A nanobody against LIV-I protein F, swap by swap

A glycine in a helix of bacterial LIV-I protein F leaves its backbone open to a binder, having no side chain to cover it. Just beyond lie two aspartates and a strand, which with nearby loops make up the site for this 124-residue nanobody.

Target sequence: MLEVGNLNVRFGATDILRGVQFSVPKGAIVGLIGRNGAGKTTTLRAIMGLVKANGGTLTFDGVNLAKAPSHERTSLGIGYAPEDRRLIPDMTVEENLCVPAWALKARDVQARLDKVYRIIPEAREWAPRRALQLSGGQQKLVAVGRALMTSSRLLMLDEPFEGVAPALSKRIAEVIGQMRGEGLAVILSGADLQHAGAVLDDVYRIDRGQMVA

Starting nanobody: EVQLVESGGGVVQPGRSLRLSCAASGFTISDYSMHWVRQAPGKGLEWIGNIFRFGDAFYNPSLKSLVTISRDDSTNTLYLQMNSLRAEDTAIYYCARRKKDAYPSPDPILSRYWGKGTLVTVSS

Backbone model:
């Protein structure tokens, strides 16, 4: 499904990614493990077209992502939840979930929302609450659901467990595992992905912009 | 043909250690993540841990201090070392590997190759 080959990214004179290499099979849950600053976020952003690749290949089901316009990522069914993605505090949980589908002018918003509520029934319970009424961990779970609203084939989650209490981290990992049953491939990035061990199919380690054996 | 054969089970006294083996054939063990799972009498499946292609091992947090997963690529064998065994560790122990083309099946049984299991009984 996704192939990342010898990916290079440079900002000015600084090499951020130096030959990043991995693959995500269809329906697989894959971890990208590394310390802060190792290149995890830059890798995900390069896949989304938010960061320009200076070399290498990015192939998604035969489509060259490096040559595709960045807005085509969501039409290809690629969703992305960045680490610091916050909910809109004065909007309800349901409204927050729907914003990406509205922005796409999707004709099936209710069907996407019903899928999110099936996978994350807590979000249905919280649906009429304003986002500011939720704990930080609850907001992270809703943010996963929001990314899922546009993810028909691949979902990328940056640091989904950072700053999350152990019980909620276990819940987030269960939600990710249920996405396999929906036919979704998933990339998880983080310094420690132990909470997702039971659902992960493969991991890749990155350090200082390079793959580590 | 993918095959997984567990061995090393038996009756062992509480507090003792035991090492289980899983002999793999039909594939190279280092090309896949490999899992250990157990089922106690009358209970559901409990994930013990795994070892990924590049050698990283993840563990069930409740078992992390008691178990170690390793593999020997030269013999194509997966291992589970269990220490300080307790009566509640009595179970059938399975090794498992993901099927290459298991999508779109979400069923963990249908999505993985399993061994026949080896019984460990911890009894005083």
């Amino acid at each position: 499904m996704l192939e990342v080959g010898n990916l290079n990214v440079r900002f000015g004179a600084t090499d951020i990614l130096r030959g990043v290499q991995f693959s995500v099979p269809k329906g697989a849950i894959v971890g990208l493990i590394g310390r802060n600053g190792a290149g995890k976020t830059t890798t995900l952003r390069a896949i989304m077209g938010l960061v320009k690749a200076n070399g290498g290949t990015l192939t998604f089901d035969g489509v060259n992502l490096a040559k595709a316009p960045s807005h085509e990522r969501t039409s290809l069914g690629i969703g992305y939840a960045p680490e610091d993605r916050r909910l809109i505090p004065d909007m309800t949980v349901e409204e927050n979930l729907c914003v990406p589908a509205w922005a796409l002018k999707a004709r099936d918003v209710q069907a996407r929302l019903d899928k999110v509520y099936r996978i994350i029934p807590e979000a249905r319970e919280w649906a009429p609450r304003r986002a500011l009424q939720l704990s930080g961990g609850q907001q992270k779970l809703v943010a996963v659901g929001r990314a899922l609203m546009t993810s028909s084939r691949l979902l990328m989650l940056d640091e989904p467990f950072e700053g999350v209490a152990p019980a909620l981290s276990k819940r987030i990992a269960e939600v990710i595992g249920q996405m396999r049953g929906e036919g979704l491939a998933v990339i998880l990035s983080g310094a420690d992905l132990q909470h997702a061990g039971a659902v992960l199919d493969d991991v890749y380690r990155i350090d200082r912009g390079q793959m580590v054996a | 043909e993918v095959q997984l054969v567990e061995s090393g089970g038996g009756v062992v006294q509480p507090g003792r250690s035991l090492r289980l083996s899983c002999a793999a054939s039909g594939f190279t063990i280092s090309d896949y993540s490999m899992h250990w799972v157990r089922q106690a009498p009358g209970k559901g499946l409990e994930w013990i841990g795994n070892i990924f292609r590049f050698g990283d091992a993840f563990y069930n947090p409740s078992l992390k201090s008691l178990v170690t997963i390793s593999r020997d690529d030269s013999t194509n064998t997966l291992y589970l070392q269990m220490n300080s065994l307790r009566a509640e560790d009595t179970a059938i122990y399975y090794c498992a590997r993901r099927k290459k083309d298991a999508y779109p099946s979400p069923d963990p049984i249908l999505s993985r190759y399993w061994g026949k299991g080896t019984l460990v009984t911890v009894s005083s």

All structures and outcomes here are a structural model's predictions, plausible but untested by experiment. Numbering runs sequentially along each chain, with no antibody scheme.

At the start, the binder's W47, N50 and F58 gather at that glycine, target G197. CDR2 follows the target from L200 to R205, while CDR3 reaches target D201 and the region around G27 and G181. Each round swaps binder residues in the baseline, the best design so far.

What does N50Y do in CDR2, where the asparagine hydrogen-bonds to the backbone of target G197? It scores far below the baseline. The model cannot place the nanobody with confidence, probably because a bulky ring fits poorly where a short amide meets the helix.

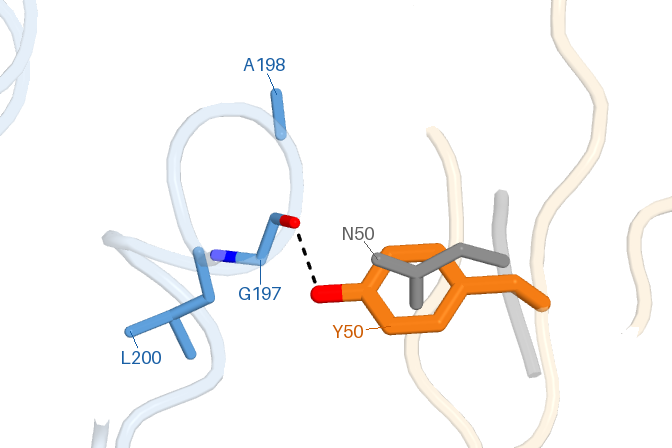
N50Y, with the old side chain in gray, the new one in orange and target G197, A198 and L200 in blue. These views use one predicted model apiece and draw its polar contacts as dashes; the description keeps to bonds found in a majority of the models.

Binder F52 lies against target L200 through V203, R53 bonds with target D202 and Y204, D56 pairs with target R205, and P106 rests on target G181. How do F52H, R53N, D56E and P106T fare together? Computed binding goes down sharply, and no reliable complex emerges. Losing the R53 salt bridge may contribute, but no single swap can be blamed.

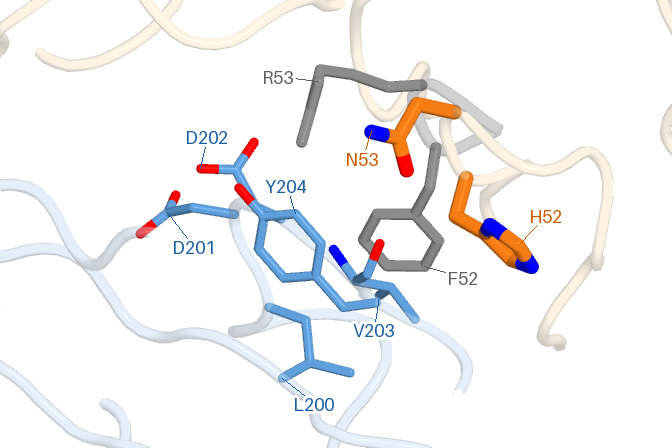
F52H and R53N beside target L200 through Y204.

What about P104G, at a CDR3 proline with no lasting target contact? It is expected to help and joins the baseline. The glycine only grazes target K26, G27 and R180, but its neighbor Y103 now meets target P25, A28 and D201, while binder R98 stops packing against D201. A more flexible loop may let the tyrosine settle.

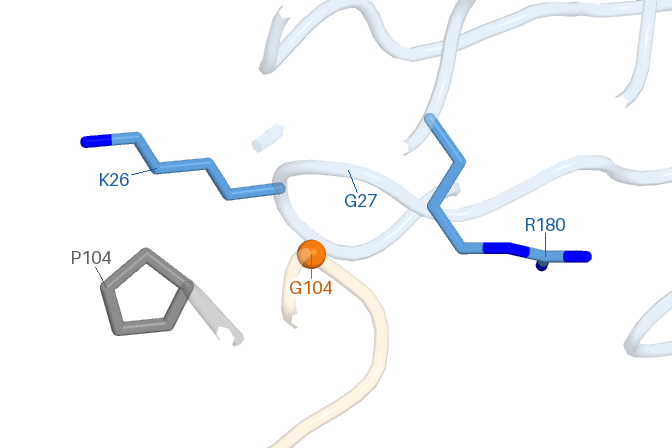
P104G near target K26, G27 and R180, with the old binder laid onto the new pose.

Binder N50 now brushes target G197 and L200, A57 brushes target Q194, F58 covers target L193, Q194, G197 and L200, and R98 forms a salt bridge with target D201. What follows from N50V, A57V, F58W and R98H? The variant is far inferior by the score, and its position is uncertain. Crowding by tryptophan or loss of the arginine's charge could be responsible, though this round cannot separate them.

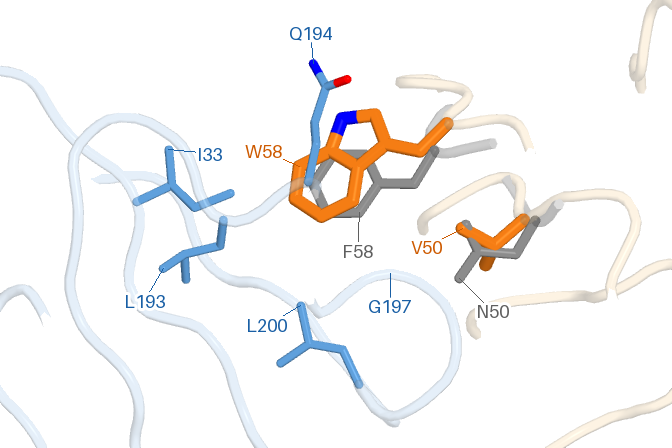
F58W and N50V with target I33, L193, Q194, G197 and L200.

How does F54N fare, replacing a CDR2 ring that now only skims target V203 and A213? It scores above the baseline and is carried forward. The asparagine lightly touches the same residues and target R205, so the contacts offer little explanation. A polar group may simply suit a position with so little to bury.

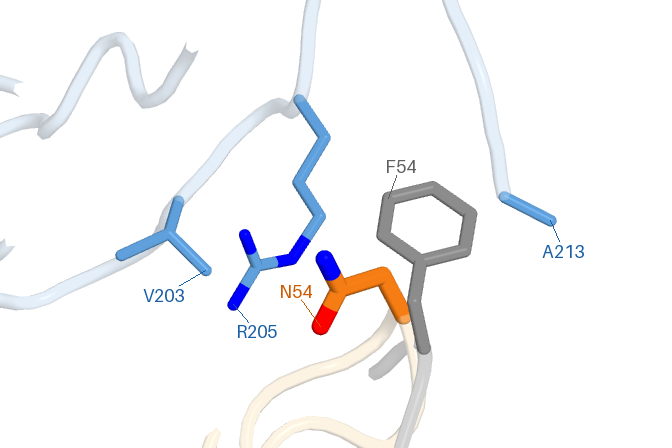
F54N beside target V203, R205 and A213.

And A57T, at a CDR2 alanine in glancing contact with target Q194? Computed binding is essentially unchanged, so alanine stays. The threonine's backbone hydrogen-bonds to Q194 and binder D56 leans on target V203, but these additions bring no evident gain.

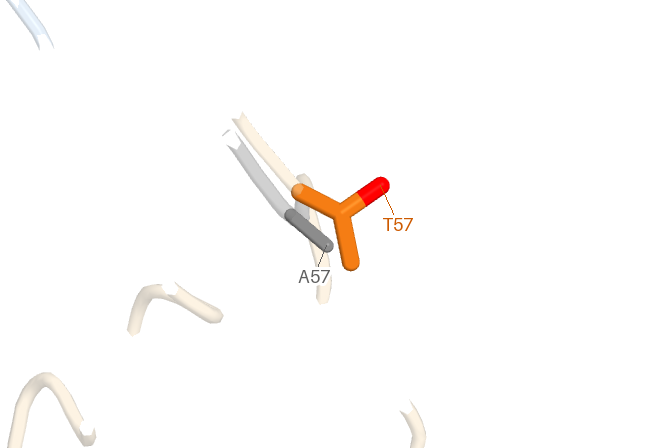
A57T, with no target residue near enough to draw.

What happens when F52E replaces the CDR2 ring lying across target L200, D201, D202 and V203? It is expected to hurt badly. The model finds no dependable arrangement, plausibly because the swap removes packing surface and sets a negative charge beside two target aspartates.

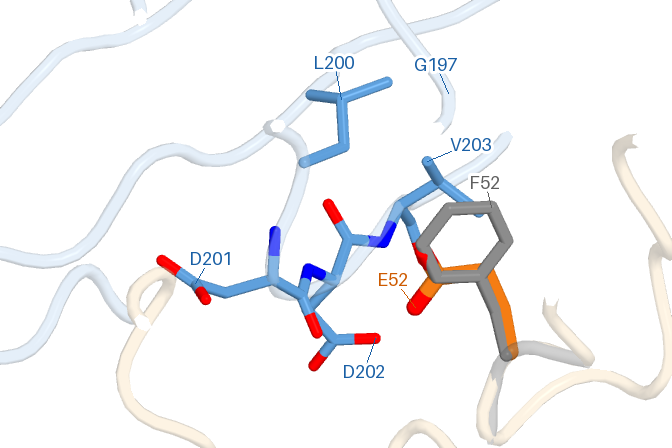
F52E laid onto the earlier pose, with target G197 and L200 through V203.

How does the shorter acid of F52D fare in place of that same ring? It scores far below the baseline, again without a trustworthy placement. That both lengths of acid do poorly suggests charge repulsion more than a problem of reach.

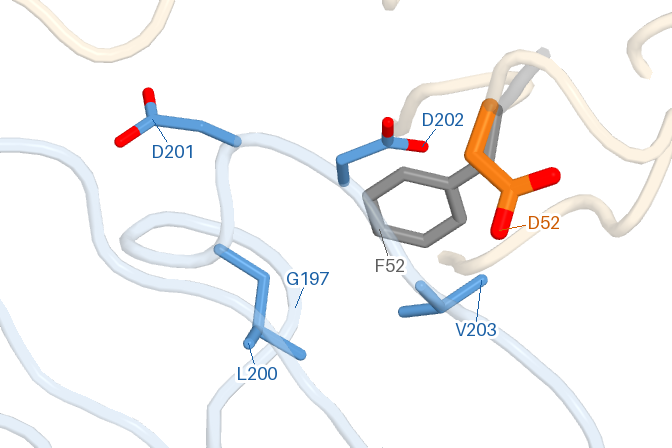
F52D laid onto the earlier pose, beside target G197 and L200 through V203.

Binder F52 still covers that stretch, S33 in CDR1 grazes target D201, and in CDR3 S105 grazes target R180 while R112 has no steady partner. What do S33A, F52Q, S105E and R112Y do together? Computed binding goes up, and all four enter the baseline. Q52 hydrogen-bonds to the backbone of target L200 and D202 and rests on V203, and Y112 hydrogen-bonds to target R180. A33 makes only light contact, and E105 none that lasts. Binder D56 gains packing on target V203, while Y103 leaves target P25. A neutral amide can donate hydrogen bonds where the acids cannot, and removing R112 may ease repulsion near target R180, but the credit belongs to the set.

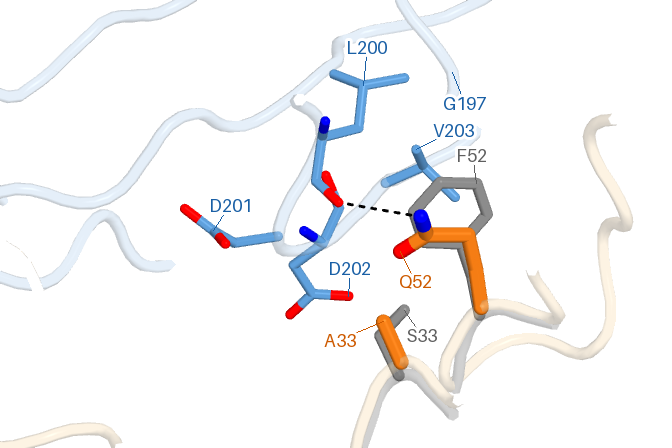
F52Q and S33A with target G197 and L200 through V203.

What if Y112D puts an acid in place of the tyrosine bonded to target R180? The result is far inferior by the score. The aspartate finds no stable contact, and binder R98 loses its packing on target D201. Opposite charges attract, but this side chain is probably too short to reach R180.

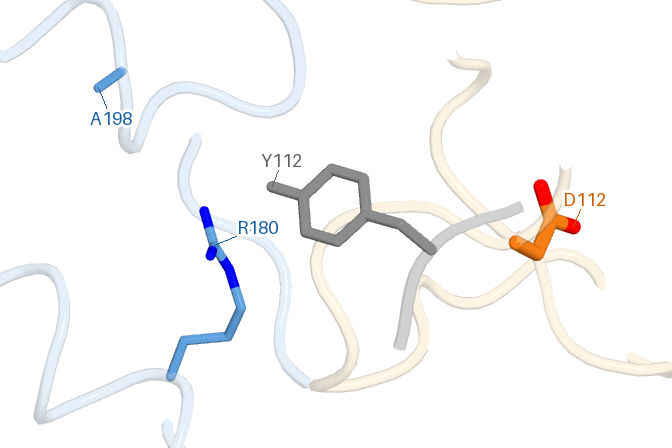
Y112D with target R180 and A198.

In CDR2, N50 and Q52 bond to the target backbone, D56 pairs with target R205, and F58 spans the patch around target L193 and L200. What comes of N50I, Q52M, D56R and F58H? Computed binding falls steeply, and the complex cannot be modelled confidently. Lost hydrogen bonds, an arginine facing target R205 and a more polar ring on the leucines are all possible causes.

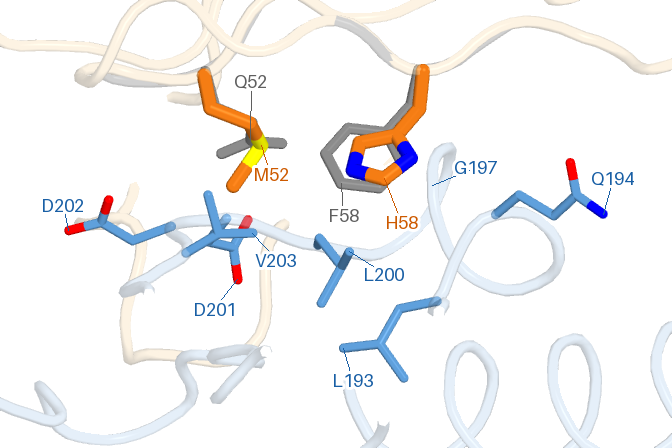
Q52M and F58H laid onto the earlier pose, with target L193, Q194, G197 and L200 through V203.

Binder Q52 holds the backbone of target L200 and D202, and Y112 holds target R180, while A57 and E105 have no regular partners. How do Q52F, A57T, E105D and Y112D compare? They score below the baseline. F52 regains its old packing, the backbones of T57 and Y59 bond to target Q194, and D105 skims target R180 and G181. D112 engages nothing steadily. The drop is smaller than with Y112D alone, so the other swaps may partly compensate.

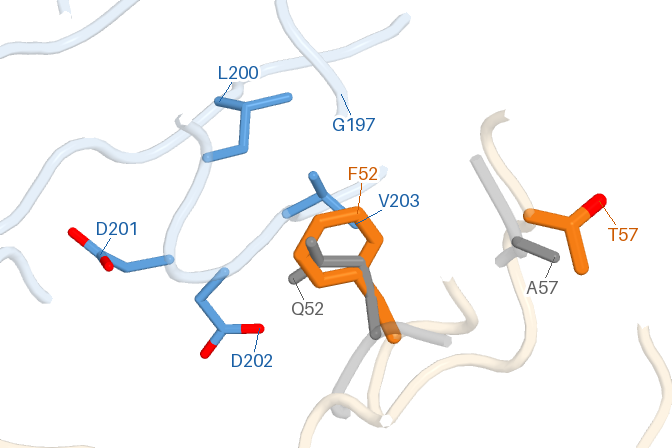
Q52F and A57T with target G197 and L200 through V203.

What about A33S, A57T, I109R and Y112D, where A33 brushes target L200 and D201, A57 and I109 lack steady contacts, and Y112 bonds to target R180? The set is expected to hurt greatly. S33 still touches lightly and T57 bonds to target Q194, but R109 and D112 find no partner. Binder Q52 loses its bond to target D202, and R98 its packing on target R180 and D201. Y112D alone could account for a loss this large.

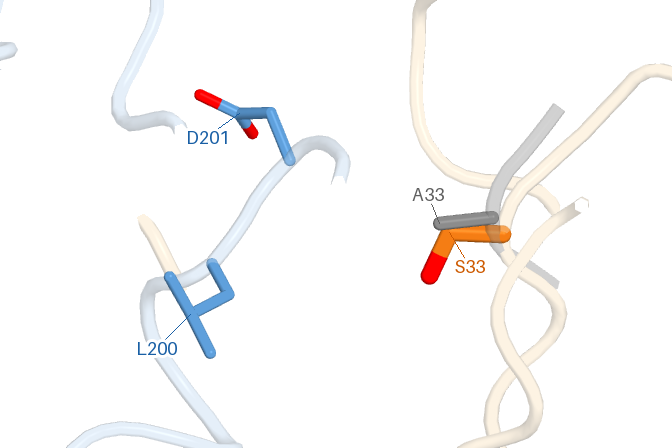
A33S beside target L200 and D201.

In CDR3, R98 forms a salt bridge with target D201 while lying against the like-charged target R180. What does the neutral swap R98Q do? It scores far below the baseline, leaving no convincing pose. The arginine's salt bridge and packing seem to outweigh any repulsion from R180.

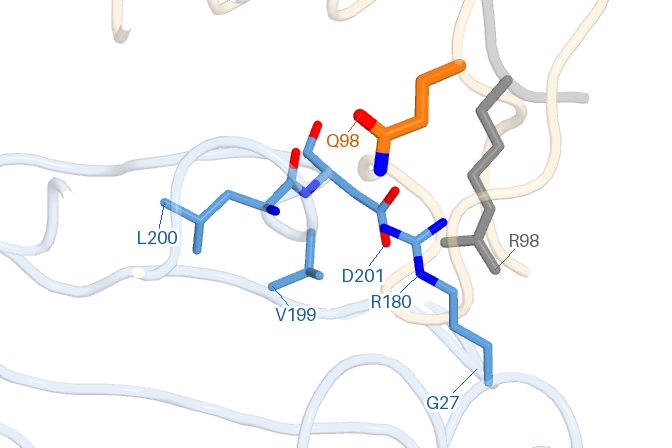
R98Q laid onto the earlier pose, with target G27, R180, V199, L200 and D201.

How does Y103D fare, at the CDR3 ring resting on target G27 and A28? Computed binding goes down. The aspartate only skims target K26, G27, R180 and G183, and binder R98 loses both its packing and its salt bridge with target D201. The ring may help hold CDR3 in place, or the new acid may compete for R98.

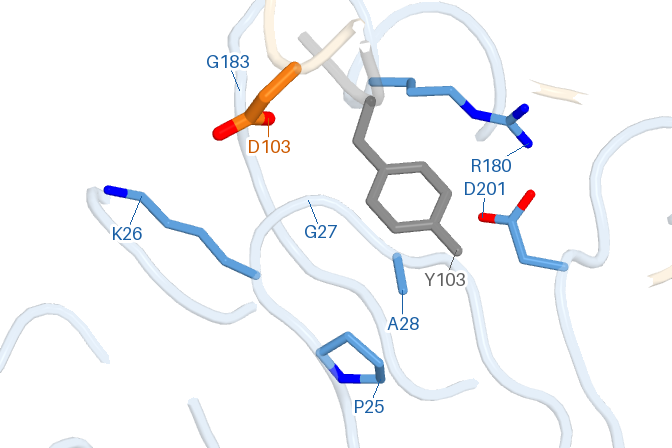
Y103D with target P25 through A28, R180, G183 and D201.

Next door, what does G104K do to a glycine that lightly touches target R180, G181 and G183? It scores level with the baseline, and glycine is kept. The lysine makes no persistent contact, suggesting that this position has room for a side chain but little use for one.

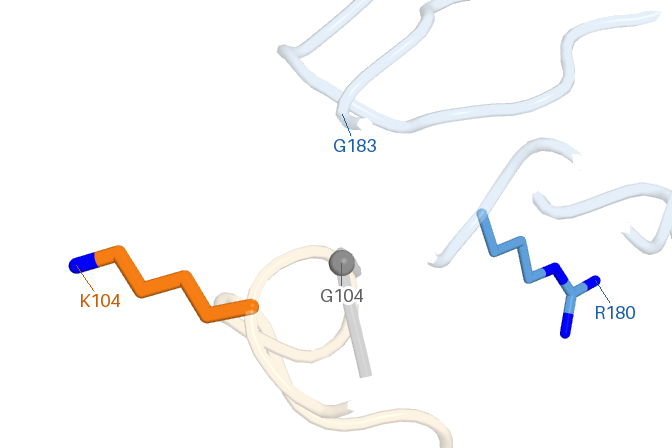
G104K near target R180 and G183.

Binder A33 grazes target L200 and D201, Q52 bonds to the target backbone, K100 has no steady contact, and Y112 bonds to target R180. What results from A33S, Q52F, K100E and Y112D? The variant is far inferior by the score. F52 packs as before, S33 brushes target D201, and neither acid finds a partner. CDR3 gains contacts at target P25, G27 and R180, but binder N50 loses its bond to target G197, and R98 its packing on R180. Y112D is again the likeliest cause, though the others may contribute.

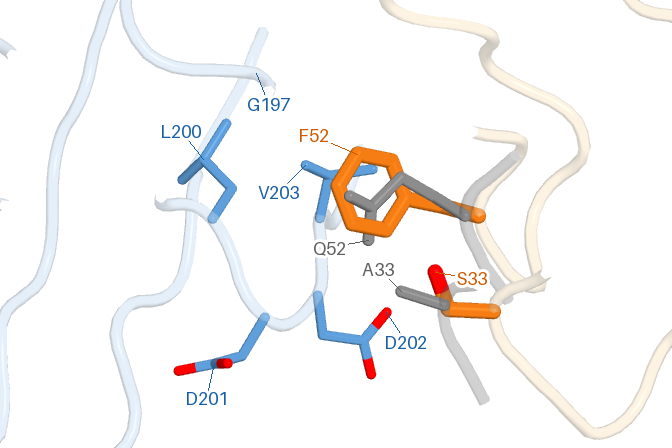
Q52F and A33S with target G197 and L200 through V203.

The best design overall comes from the ninth round and carries S33A, F52Q, F54N, P104G, S105E and R112Y. It scores far above the start, and its interface is predicted with confidence.

Final nanobody: EVQLVESGGGVVQPGRSLRLSCAASGFTISDYAMHWVRQAPGKGLEWIGNIQRNGDAFYNPSLKSLVTISRDDSTNTLYLQMNSLRAEDTAIYYCARRKKDAYGEPDPILSYYWGKGTLVTVSS

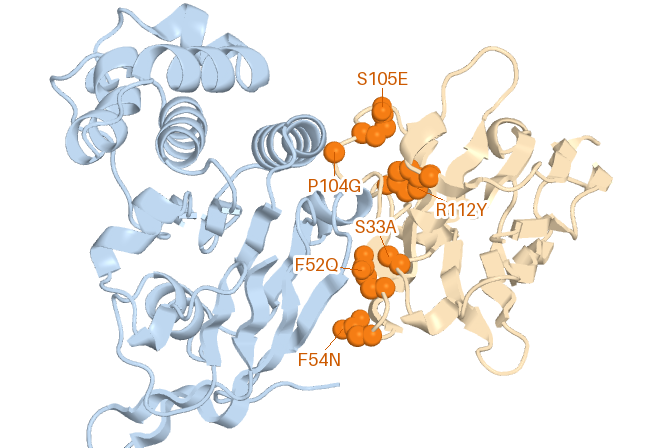
The final complex, with the target in pale blue, the binder in pale orange and side chains that differ from the start as orange spheres.

What does this target want from a binder? In CDR2, the predictions favor a small amide at 50 for the backbone of target G197, and a neutral residue at 52 beside the target's aspartates: glutamine in the best design, with phenylalanine also accommodated. Asparagine is preferred to phenylalanine at 54. The aromatic W47 and F58 cover the target helix, while R53 and D56 complement target D202 and R205, although none of these binder residues is tested alone.

In CDR3, the predictions favor arginine at 98 for target D201, tyrosine at 103 against target G27 and A28, and tyrosine at 112 reaching target R180. Glycine or lysine serves at 104 in place of proline. They argue against a bulky ring at 50, a neutral replacement for R98, and acids at 52, 103 or 112.